Substitutions in an antibody Fv modelled against CutA

The target, the divalent-cation tolerance protein CutA from Alphaproteobacteria: MDSPVLVYTTWPKMETAAGAGQALVERKLAACVNIMPEMVSIFPWRGRVEEVREVVMIIKTRQDRLEETMSAVAEMHPYDTPAVLALPLMAVHPGYAKWIVEETTEA

The starting binder, an antibody Fv: VH: QVQLVESGPALVKPTQTLTLTCSFSGFSLSTTKSTTSWIRQPPGKALEWLALINWADKKYYSSSLKTRLTISKDTSKSQVVLTMTNMDPVDTATYYCARQDKGDPVNQQLKDLWGRGTLVTVSS VL: QPVLTQPPSASGTPGQRVTISCSGSSSSLGAPFISWYQQVPGTAPKLLIYGNSDRASGVPDRFSGSKSATSASLAISGLQSEDEADYYCAALDFTREVTAVFGGGTKLTVL

This is the structural model for those sequences.
């Protein structure tokens, strides 16, 4: 049985993230996505420390969908070099793990 | 500064193959995530999307014209090329190339750039 | 491939707000992103709105876009004579293969 995995990714706006999240779920690349509406990003950029407001998306998917999911995120993403990070899971509630696998399985 | 110029024949005979070139200045095709599209517009009619090539050399085609179209890029010449086979008088149109560059967290707005278009007439 | 339907024409007077609709779609099958293009007669199209509501670089904030489940709207506030043009919606669908399609266009007349 394939393992659940998370993908952490950030987006400029809620509407853009929501559109991408809907596409990922409809394609069965994600069981669900969670989008946190406000985050402050602080990072070095071209010799300065920049501060911008963004949103955070957590994608719940399975290991054998991971590469395709990250690729789809990059394609839909408005940034040239988006933050897209895979996060392994130490443990998952058994029923939730089953649900993630079921919702990322094509019929 | 940054410019797109379409080039190719102004007149093509039915059944011939059309080759159009979109030439870029001011950008490297290999260093920026961008998409380049070909769009056509018959006189007095709506825009029609033909093909798209992205930064990873992934290619997409209009479903109705897929068998007639080939898109490619030549990064050494900063060009994107469209080939369309078996031309017909209904293919008479102005052909545009267009480029969209992805943004970044500081400059989030997408940049859009179009060539001026080239009229291709298909007539015997 | 989805069909996008636009009214063939729209009109308004300077200073008014005008809305152009774009309906029909595959938005229930994915998260299609709607774009809006302006084409002044005799010129190439210009991107106004992408990603449903984001303005392209250099586009004034009197242009705005919105989208519901199966339709989209372009709104132009403070209408100006130079806004007289053809307006096209376009969809980019990421479901299985990138598919792009334009609506039929709307000719906007500024009275």
């Amino acid at each position: 049985m394939d393992s659940p995995v998370l993908v952490y990714t950030t987006w400029p706006k809620m509407e853009t993230a929501a559109g991408a999240g809907q596409a990922l779920v409809e394609r069965k690349l994600a069981a669900c996505v969670n989008i946190m509406p406000e985050m402050v990003s602080i990072f070095p950029w071209r010799g300065r420390v920049e501060e911008v407001r963004e949103v955070v998306m957590i994608i719940k998917t399975r290991q054998d969908r991971l590469e395709e999911t990250m690729s789809a995120v990059a394609e839909m993403h408005p940034y040239d070099t988006p933050a897209v990070l895979a996060l392994p899971l130490m443990a998952v509630h058994p029923g939730y793990a089953k649900w993630i696998v079921e919702e990322t399985t094509e019929a | 500064q940054v410019q797109l110029v379409e080039s190719g024949p102004a007149l093509v005979k039915p059944t011939q193959t059309l080759t159009l070139t979109c030439s870029f200045s001011g950008f490297s095709l290999s260093t920026t995530k961008s998409t380049t599209s070909w769009i056509r517009q018959p006189p007095g009619k709506a825009l029609e999307w033909l093909a798209l090539i992205n930064w990873a050399d992934k290619k997409y085609y209009s479903s109705s014209l897929k068998t007639r179209l080939t898109i490619s890029k030549d990064t050494s010449k900063s060009q994107v090329v469209l080939t369309m086979t078996n031309m017909d008088p209904v293919d008479t149109a102005t052909y545009y190339c267009a480029r969209q560059d992805k943004g970044d967290p500081v400059n989030q707005q997408l940049k859009d750039l179009w060539g001026r278009g080239t009229l291709v007439t298909v007539s015997s | 491939q989805p069909v996008l339907t636009q009214p063939p024409s729209a009109s308004g007077t300077p200073g008014q707000r005008v809305t152009i609709s774009c309906s029909g779609s595959s938005s229930s099958l994915g998260a299609p992103f709607i774009s809006w293009y302006q084409q002044v007669p005799g010129t190439a199209p210009k991107l106004l709105i992408y990603g449903n509501s984001d303005r392209a670089s250099g586009v004034p904030d009197r242009f705005s876009g919105s989208k519901s489940a199966t339709s989209a709207s372009l709104a132009i506030s403070g209408l100006q004579s130079e806004d007289e043009a053809d307006y096209y919606c376009a969809a980019l669908d990421f479901t299985r293969e990138v598919t792009a399609v334009f609506g039929g266009g709307t000719k906007l007349t500024v009275l």

The site comprised helical target residues including Glu15, Gly19, Glu75 and Met76, strand residues including Phe43 and Trp45, and loops carrying Pro12, Lys13 and His77 to Asp80. Numbering is sequential along each chain and follows no antibody scheme. All structures and binding effects were computed rather than measured, and may be mistaken. Each mutant was built from and compared with the best design so far, called the incumbent.

The first mutant combined light-chain Phe33 to Ile with light-chain Thr95 to Pro. Predicted binding deteriorated. Phe33, in CDR-L1, had rested against target Gly19, Ala20 and Met76, while Thr95 only grazed target Arg27. A flat ring may suit that surface better than a branched side chain, but the mutant could not be placed reliably on the target, leaving the cause uncertain. The starting design remained the incumbent.

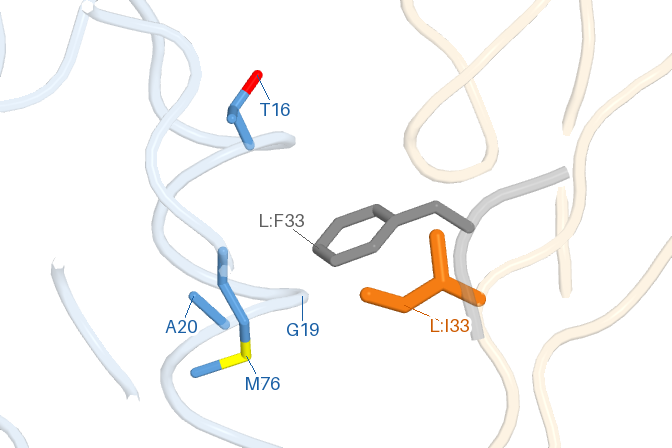
Light-chain Phe33 to Ile beside target Thr16, Gly19, Ala20 and Met76, with the old side chain gray, the new one orange and target residues blue. Each close-up shows one of several predicted models, with close polar atoms joined by dashes; the text counts only contacts that most of the models share.

Heavy-chain Pro105 to Lys, with light-chain Arg96 to Lys, strengthened the modelled association. Pro105, in CDR-H3, had lain against target Phe43, Trp45 and Tyr79. Lysine kept the Phe43 and Tyr79 contacts and reached further, hydrogen-bonding to target Ser41 and forming a salt bridge with target Glu54. Light-chain Lys96 paired with target Glu106, where arginine had made no lasting contact, and heavy-chain Lys58 gained a salt bridge to target Glu75. Charge pairing plausibly helped, though neither substitution was tested alone. Both were carried forward.

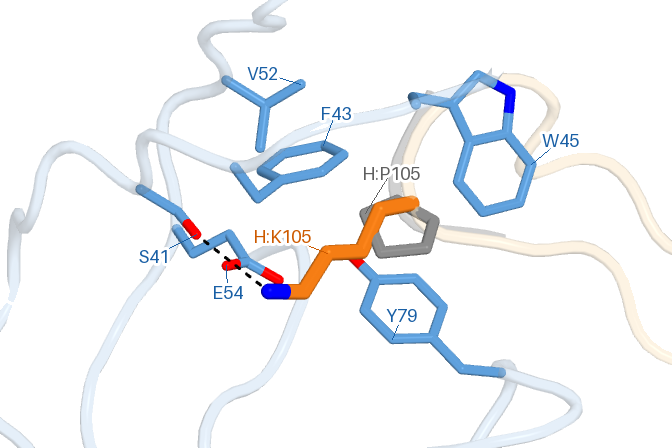
Heavy-chain Pro105 to Lys among target Ser41, Phe43, Trp45, Glu54 and Tyr79.

With heavy-chain Gly103 to Thr and heavy-chain Gln108 to Arg, the Fv was predicted to bind more tightly. Thr103 preserved glycine's main-chain hydrogen bonds with target Pro78 and Asp80 and added a side-chain bond to the Pro78 backbone. Gln108 had leaned on target Tyr79, whereas the longer arginine packed on target Pro12 and hydrogen-bonded to the backbone of Pro12 and Arg53. These gains apparently outweighed losses nearby, including the bonds from heavy-chain Lys105 to target Ser41 and Glu54. This mutant became the incumbent.

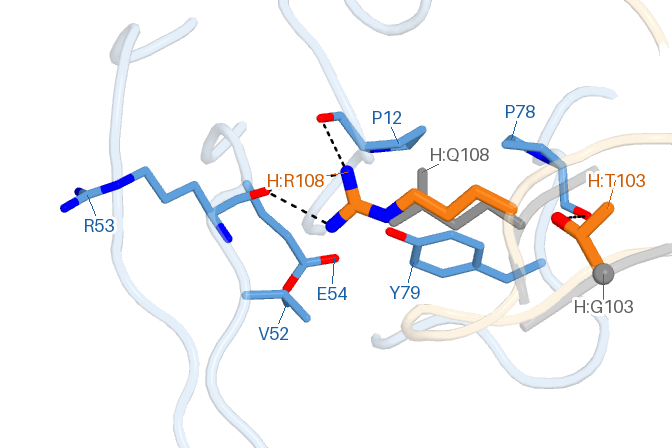
Heavy-chain Gln108 to Arg and Gly103 to Thr near target Pro12, Arg53, Pro78 and Tyr79.

After heavy-chain Tyr60 to Phe and heavy-chain Thr103 to Lys, computed binding deteriorated sharply. Removing the hydroxyl of Tyr60, in CDR-H2, abolished its hydrogen bond to target Glu75. Lys103 kept the main-chain pairing but lacked threonine's extra bond to target Pro78, and it placed another positive charge in an already basic loop. Either substitution could have been responsible, and recovery of the salt bridge from heavy-chain Lys105 to target Glu54 did not compensate. Both were discarded.

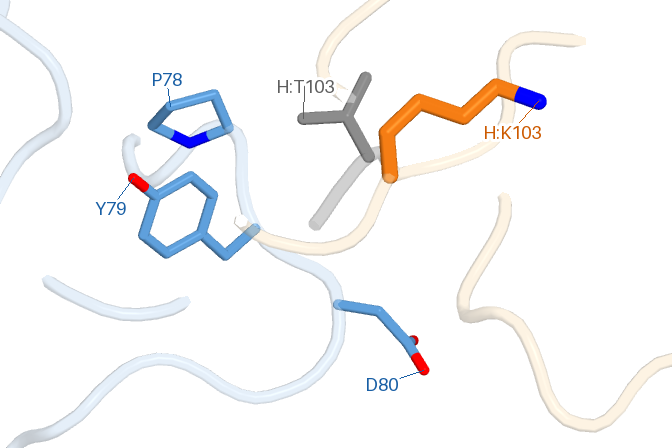
Heavy-chain Thr103 to Lys beside target Pro78, Tyr79 and Asp80.

Relative to the incumbent, heavy-chain Arg108 to Gln with light-chain Pro32 to Tyr weakened the predicted association. Glutamine hydrogen-bonded to target Tyr79 but gave up arginine's bonds to the target backbone. Light-chain Tyr32 lost proline's contact with target Gly19, although neighbouring Ala31 now met target Gln22 and Ala23. The result was consistent with a preference for arginine at heavy-chain 108, without isolating it. The incumbent stood.

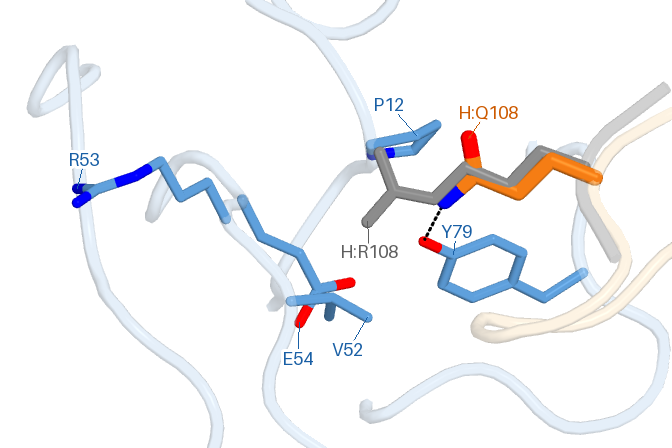
Heavy-chain Arg108 to Gln near target Pro12, Arg53 and Tyr79.

With light-chain Gly51 to Leu and light-chain Lys96 to Leu, the Fv was expected to bind about as tightly as before. Leu51, in CDR-L2, packed against target Thr16 and Pro78, where glycine had no stable contact. Lys96, which in the incumbent merely brushed target Arg27, gave way to a leucine with no persistent partner. The added packing brought no evident net benefit, and neither substitution was kept.

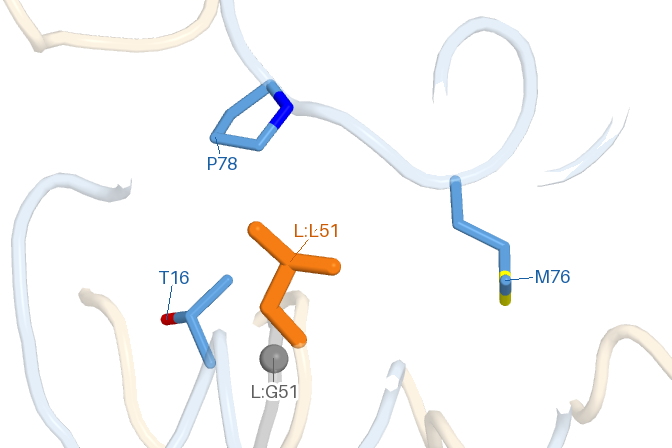
Light-chain Gly51 to Leu near target Thr16, Met76 and Pro78.

Modelled binding deteriorated after heavy-chain Arg108 to Phe and light-chain Gly30 to Pro. The phenyl ring settled against target Pro12, Pro78 and Tyr79 but could not donate arginine's hydrogen bonds. Light-chain position 30 made no lasting contact in either form, and light-chain Asn52 newly engaged target Glu15. Nonpolar packing thus seemed a poor replacement for the backbone bonds, although proline might also have constrained CDR-L1 unfavourably. The mutant was set aside.

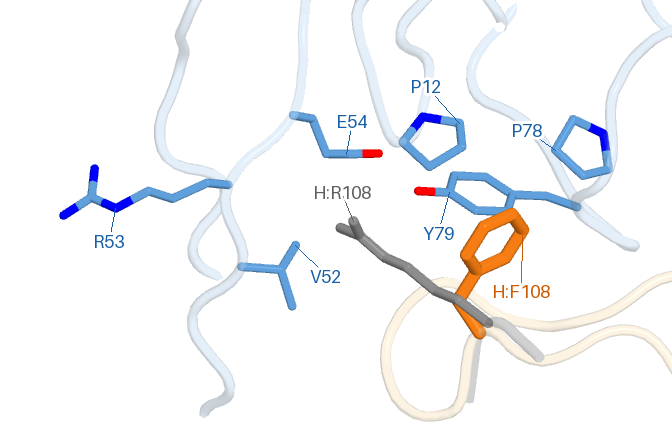
Heavy-chain Arg108 to Phe among target Pro12, Arg53, Pro78 and Tyr79.

Heavy-chain Asn54 to Arg, together with light-chain Leu29 to Met, weakened the computed association. Arginine replaced asparagine's hydrogen bond to target Glu75 with a salt bridge, but adjacent heavy-chain Trp55 lost its packing on target Ala74 and Glu75. Light-chain position 29 scarcely reached target Glu26 with either side chain. The bulkier arginine may have displaced the tryptophan, costing more than the charge pair returned. The incumbent was retained.

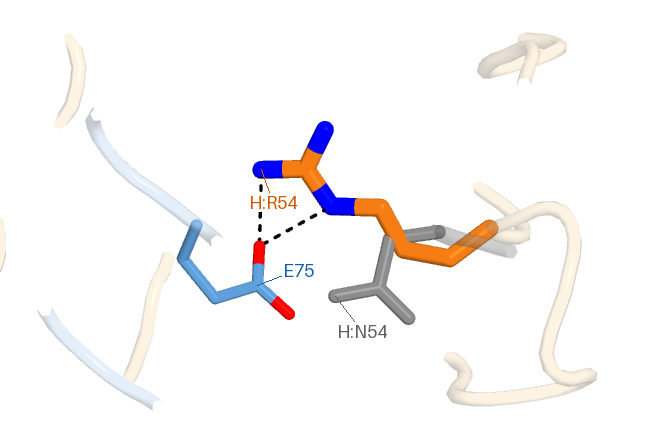
Heavy-chain Asn54 to Arg beside target Glu75.

With heavy-chain Asn54 to Arg and light-chain Thr95 to Arg, the Fv was predicted to bind less tightly. Heavy-chain Arg54 again paired with target Glu75, Trp55 again lost its packing, and heavy-chain Lys33 lost a main-chain bond to target Asp80. Light-chain Arg95 only skimmed target Glu26 and Arg27, whereas threonine had packed on Glu26. The same disruption alongside a different second substitution supported the inference that arginine crowded CDR-H2. Neither change was adopted.

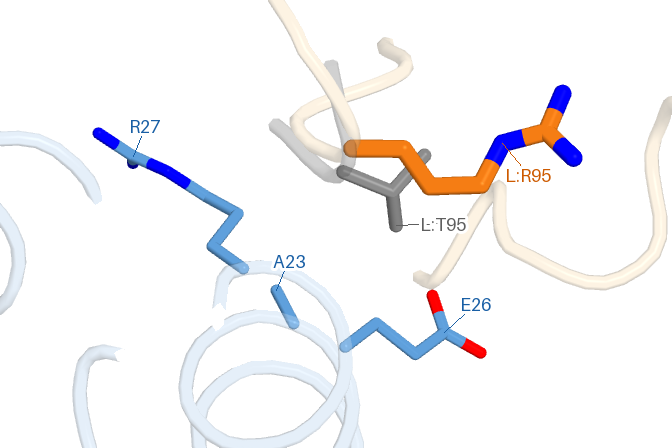
Light-chain Thr95 to Arg near target Ala23, Glu26 and Arg27.

Predicted binding remained comparable after light-chain Gly30 to Gln and light-chain Asp54 to Glu. Gln30 gained a main-chain hydrogen bond to target Gln22. Light-chain Glu54 packed on target Pro12 and Lys13 but lost aspartate's salt bridge to Lys13. Nearby, CDR-L2 gained bonds to target Glu15 and Thr16 and lost one to Lys13. These exchanges may have cancelled out, and the incumbent was unchanged.

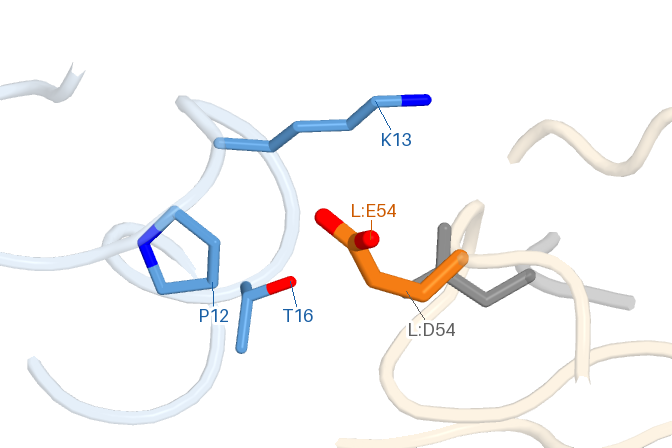
Light-chain Asp54 to Glu near target Pro12, Lys13 and Thr16.

Heavy-chain Trp55 to Met with light-chain Leu29 to Ser weakened the modelled association. The broad indole had covered target Ala74 and Glu75, whereas methionine made only glancing contact with target Asp80, and heavy-chain Lys33 lost its hydrogen bonds to Asp80. Light-chain Ser29 packed on target Glu26, which leucine had hardly reached. Loss of the ring seemed the likelier cause, in keeping with the heavy-chain Arg54 mutants. Both substitutions were dropped.

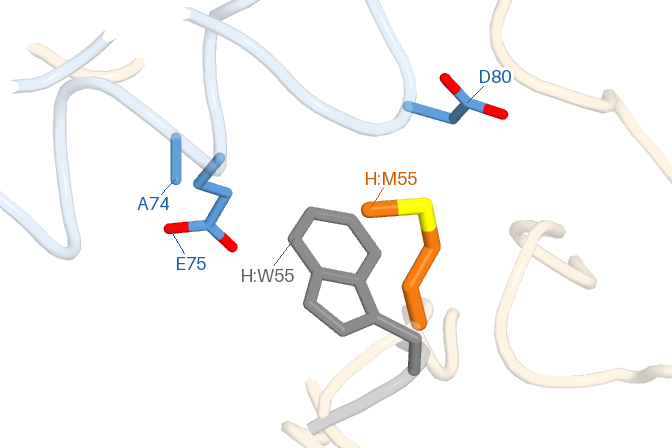
Heavy-chain Trp55 to Met near target Ala74, Glu75 and Asp80.

With heavy-chain Thr103 to Tyr and heavy-chain Asp104 to Tyr, the Fv was expected to bind more tightly. Tyr103 preserved the main-chain pairing and traded threonine's extra hydrogen bond for packing on target Pro78 and Tyr79, suggesting that the lost bond alone did not explain the Lys103 mutant. Tyr104 kept the contact with target Trp45, added one with target Asp80 and removed a negative charge near that carboxylate. Heavy-chain Lys105 packed on target Val52 and regained its salt bridge to target Glu54. Aromatic side chains plausibly suited this ring-rich surface, and the pair entered the incumbent together.

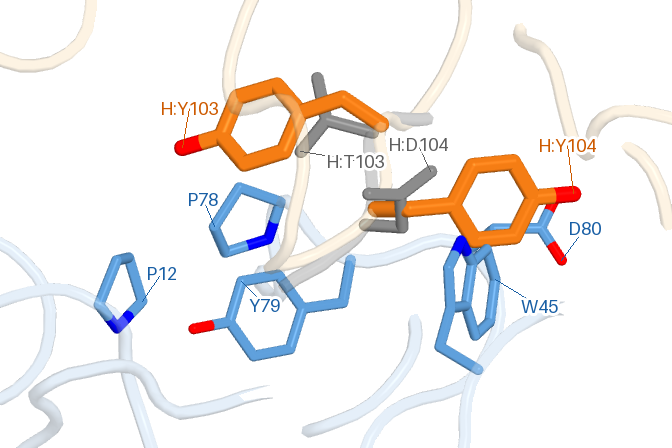
Heavy-chain Thr103 to Tyr and Asp104 to Tyr beside target Trp45, Pro78, Tyr79 and Asp80.

After heavy-chain Asn54 to Asp and heavy-chain Arg108 to Trp, computed binding deteriorated greatly. No dependable model of the complex emerged, so the new contacts were unknown. Aspartate would have replaced a hydrogen-bond partner of target Glu75 with a like charge, and tryptophan would probably have forfeited arginine's bonds to the backbone of target Pro12 and Arg53. Both explanations remained conjectural, and the mutant was not pursued.

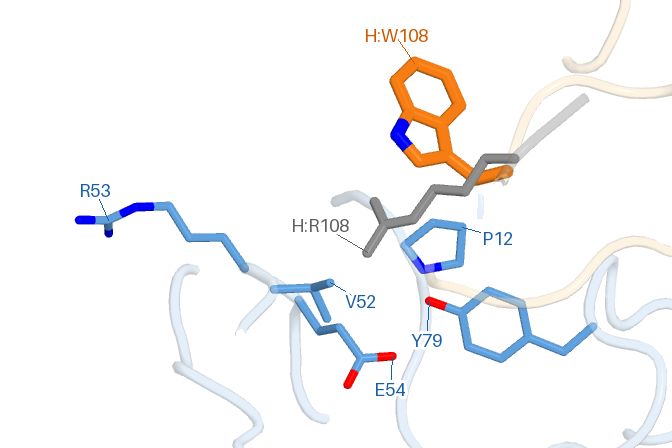
Heavy-chain Arg108 to Trp near target Pro12, Arg53 and Tyr79.

Light-chain Ser53 to Asp with light-chain Phe94 to Tyr left the predicted association essentially unaltered. Asp53 formed a salt bridge with target Lys13 but sat close to target Glu15, turning serine's hydrogen bond into a likely repulsion. Tyr94 kept the main-chain bond to target Arg27 and the packing on target Met76, but both it and heavy-chain Asn54 lost their interactions with target Glu75. Gains and losses may have balanced, and neither substitution was retained.

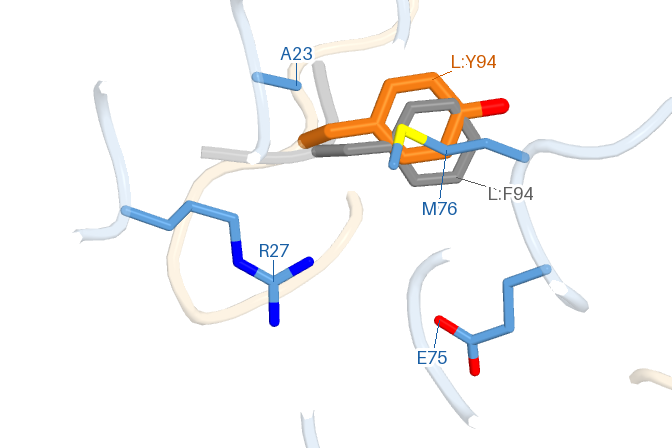
Light-chain Phe94 to Tyr near target Ala23, Arg27, Glu75 and Met76.

The best design overall carried heavy-chain Tyr103, Tyr104, Lys105 and Arg108 with light-chain Lys96. Its interface was modelled with confidence, and it was predicted to bind far better than the starting Fv.

Its sequence: VH: QVQLVESGPALVKPTQTLTLTCSFSGFSLSTTKSTTSWIRQPPGKALEWLALINWADKKYYSSSLKTRLTISKDTSKSQVVLTMTNMDPVDTATYYCARQDKYYKVNRQLKDLWGRGTLVTVSS VL: QPVLTQPPSASGTPGQRVTISCSGSSSSLGAPFISWYQQVPGTAPKLLIYGNSDRASGVPDRFSGSKSATSASLAISGLQSEDEADYYCAALDFTKEVTAVFGGGTKLTVL

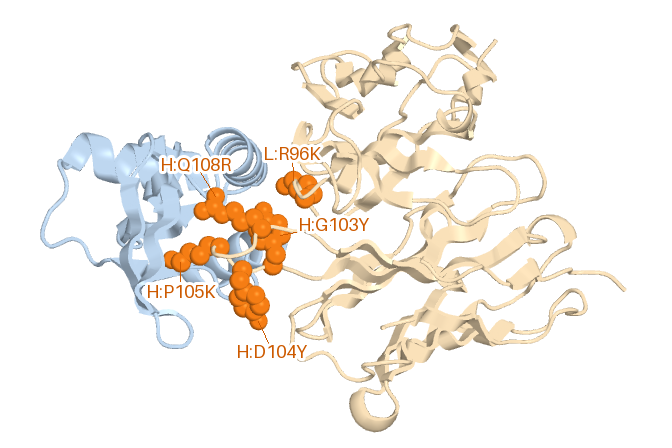
The final complex, with the target pale blue, the binder pale orange and side chains differing from the start as orange spheres.

The predictions favoured a binder anchored by CDR-H3, with heavy-chain Lys102 and the main chain at 103 bonded to the target backbone between Ala74 and Asp80, and heavy-chain Lys33 also holding Asp80. They favoured aromatic rings at heavy-chain 103 and 104 against target Pro78, Tyr79 and Trp45, lysine at 105 reaching target Glu54, and arginine at 108 bonding to the backbone of target Pro12 and Arg53. Around target Glu75 they favoured the neutral donors heavy-chain Asn54 and Tyr60, with Lys58 supplying charge and Trp55 packing alongside. Light-chain Phe33 and Phe94 covered target Met76, while the CDR-L2 substitutions tried brought no net gain. Because substitutions came in pairs, individual preferences remained inferences, but the predictions argued against charged residues at heavy-chain 54, lysine at heavy-chain 103, replacing heavy-chain Arg108, and removing the heavy-chain Tyr60 hydroxyl or the rings of heavy-chain Trp55 and light-chain Phe33.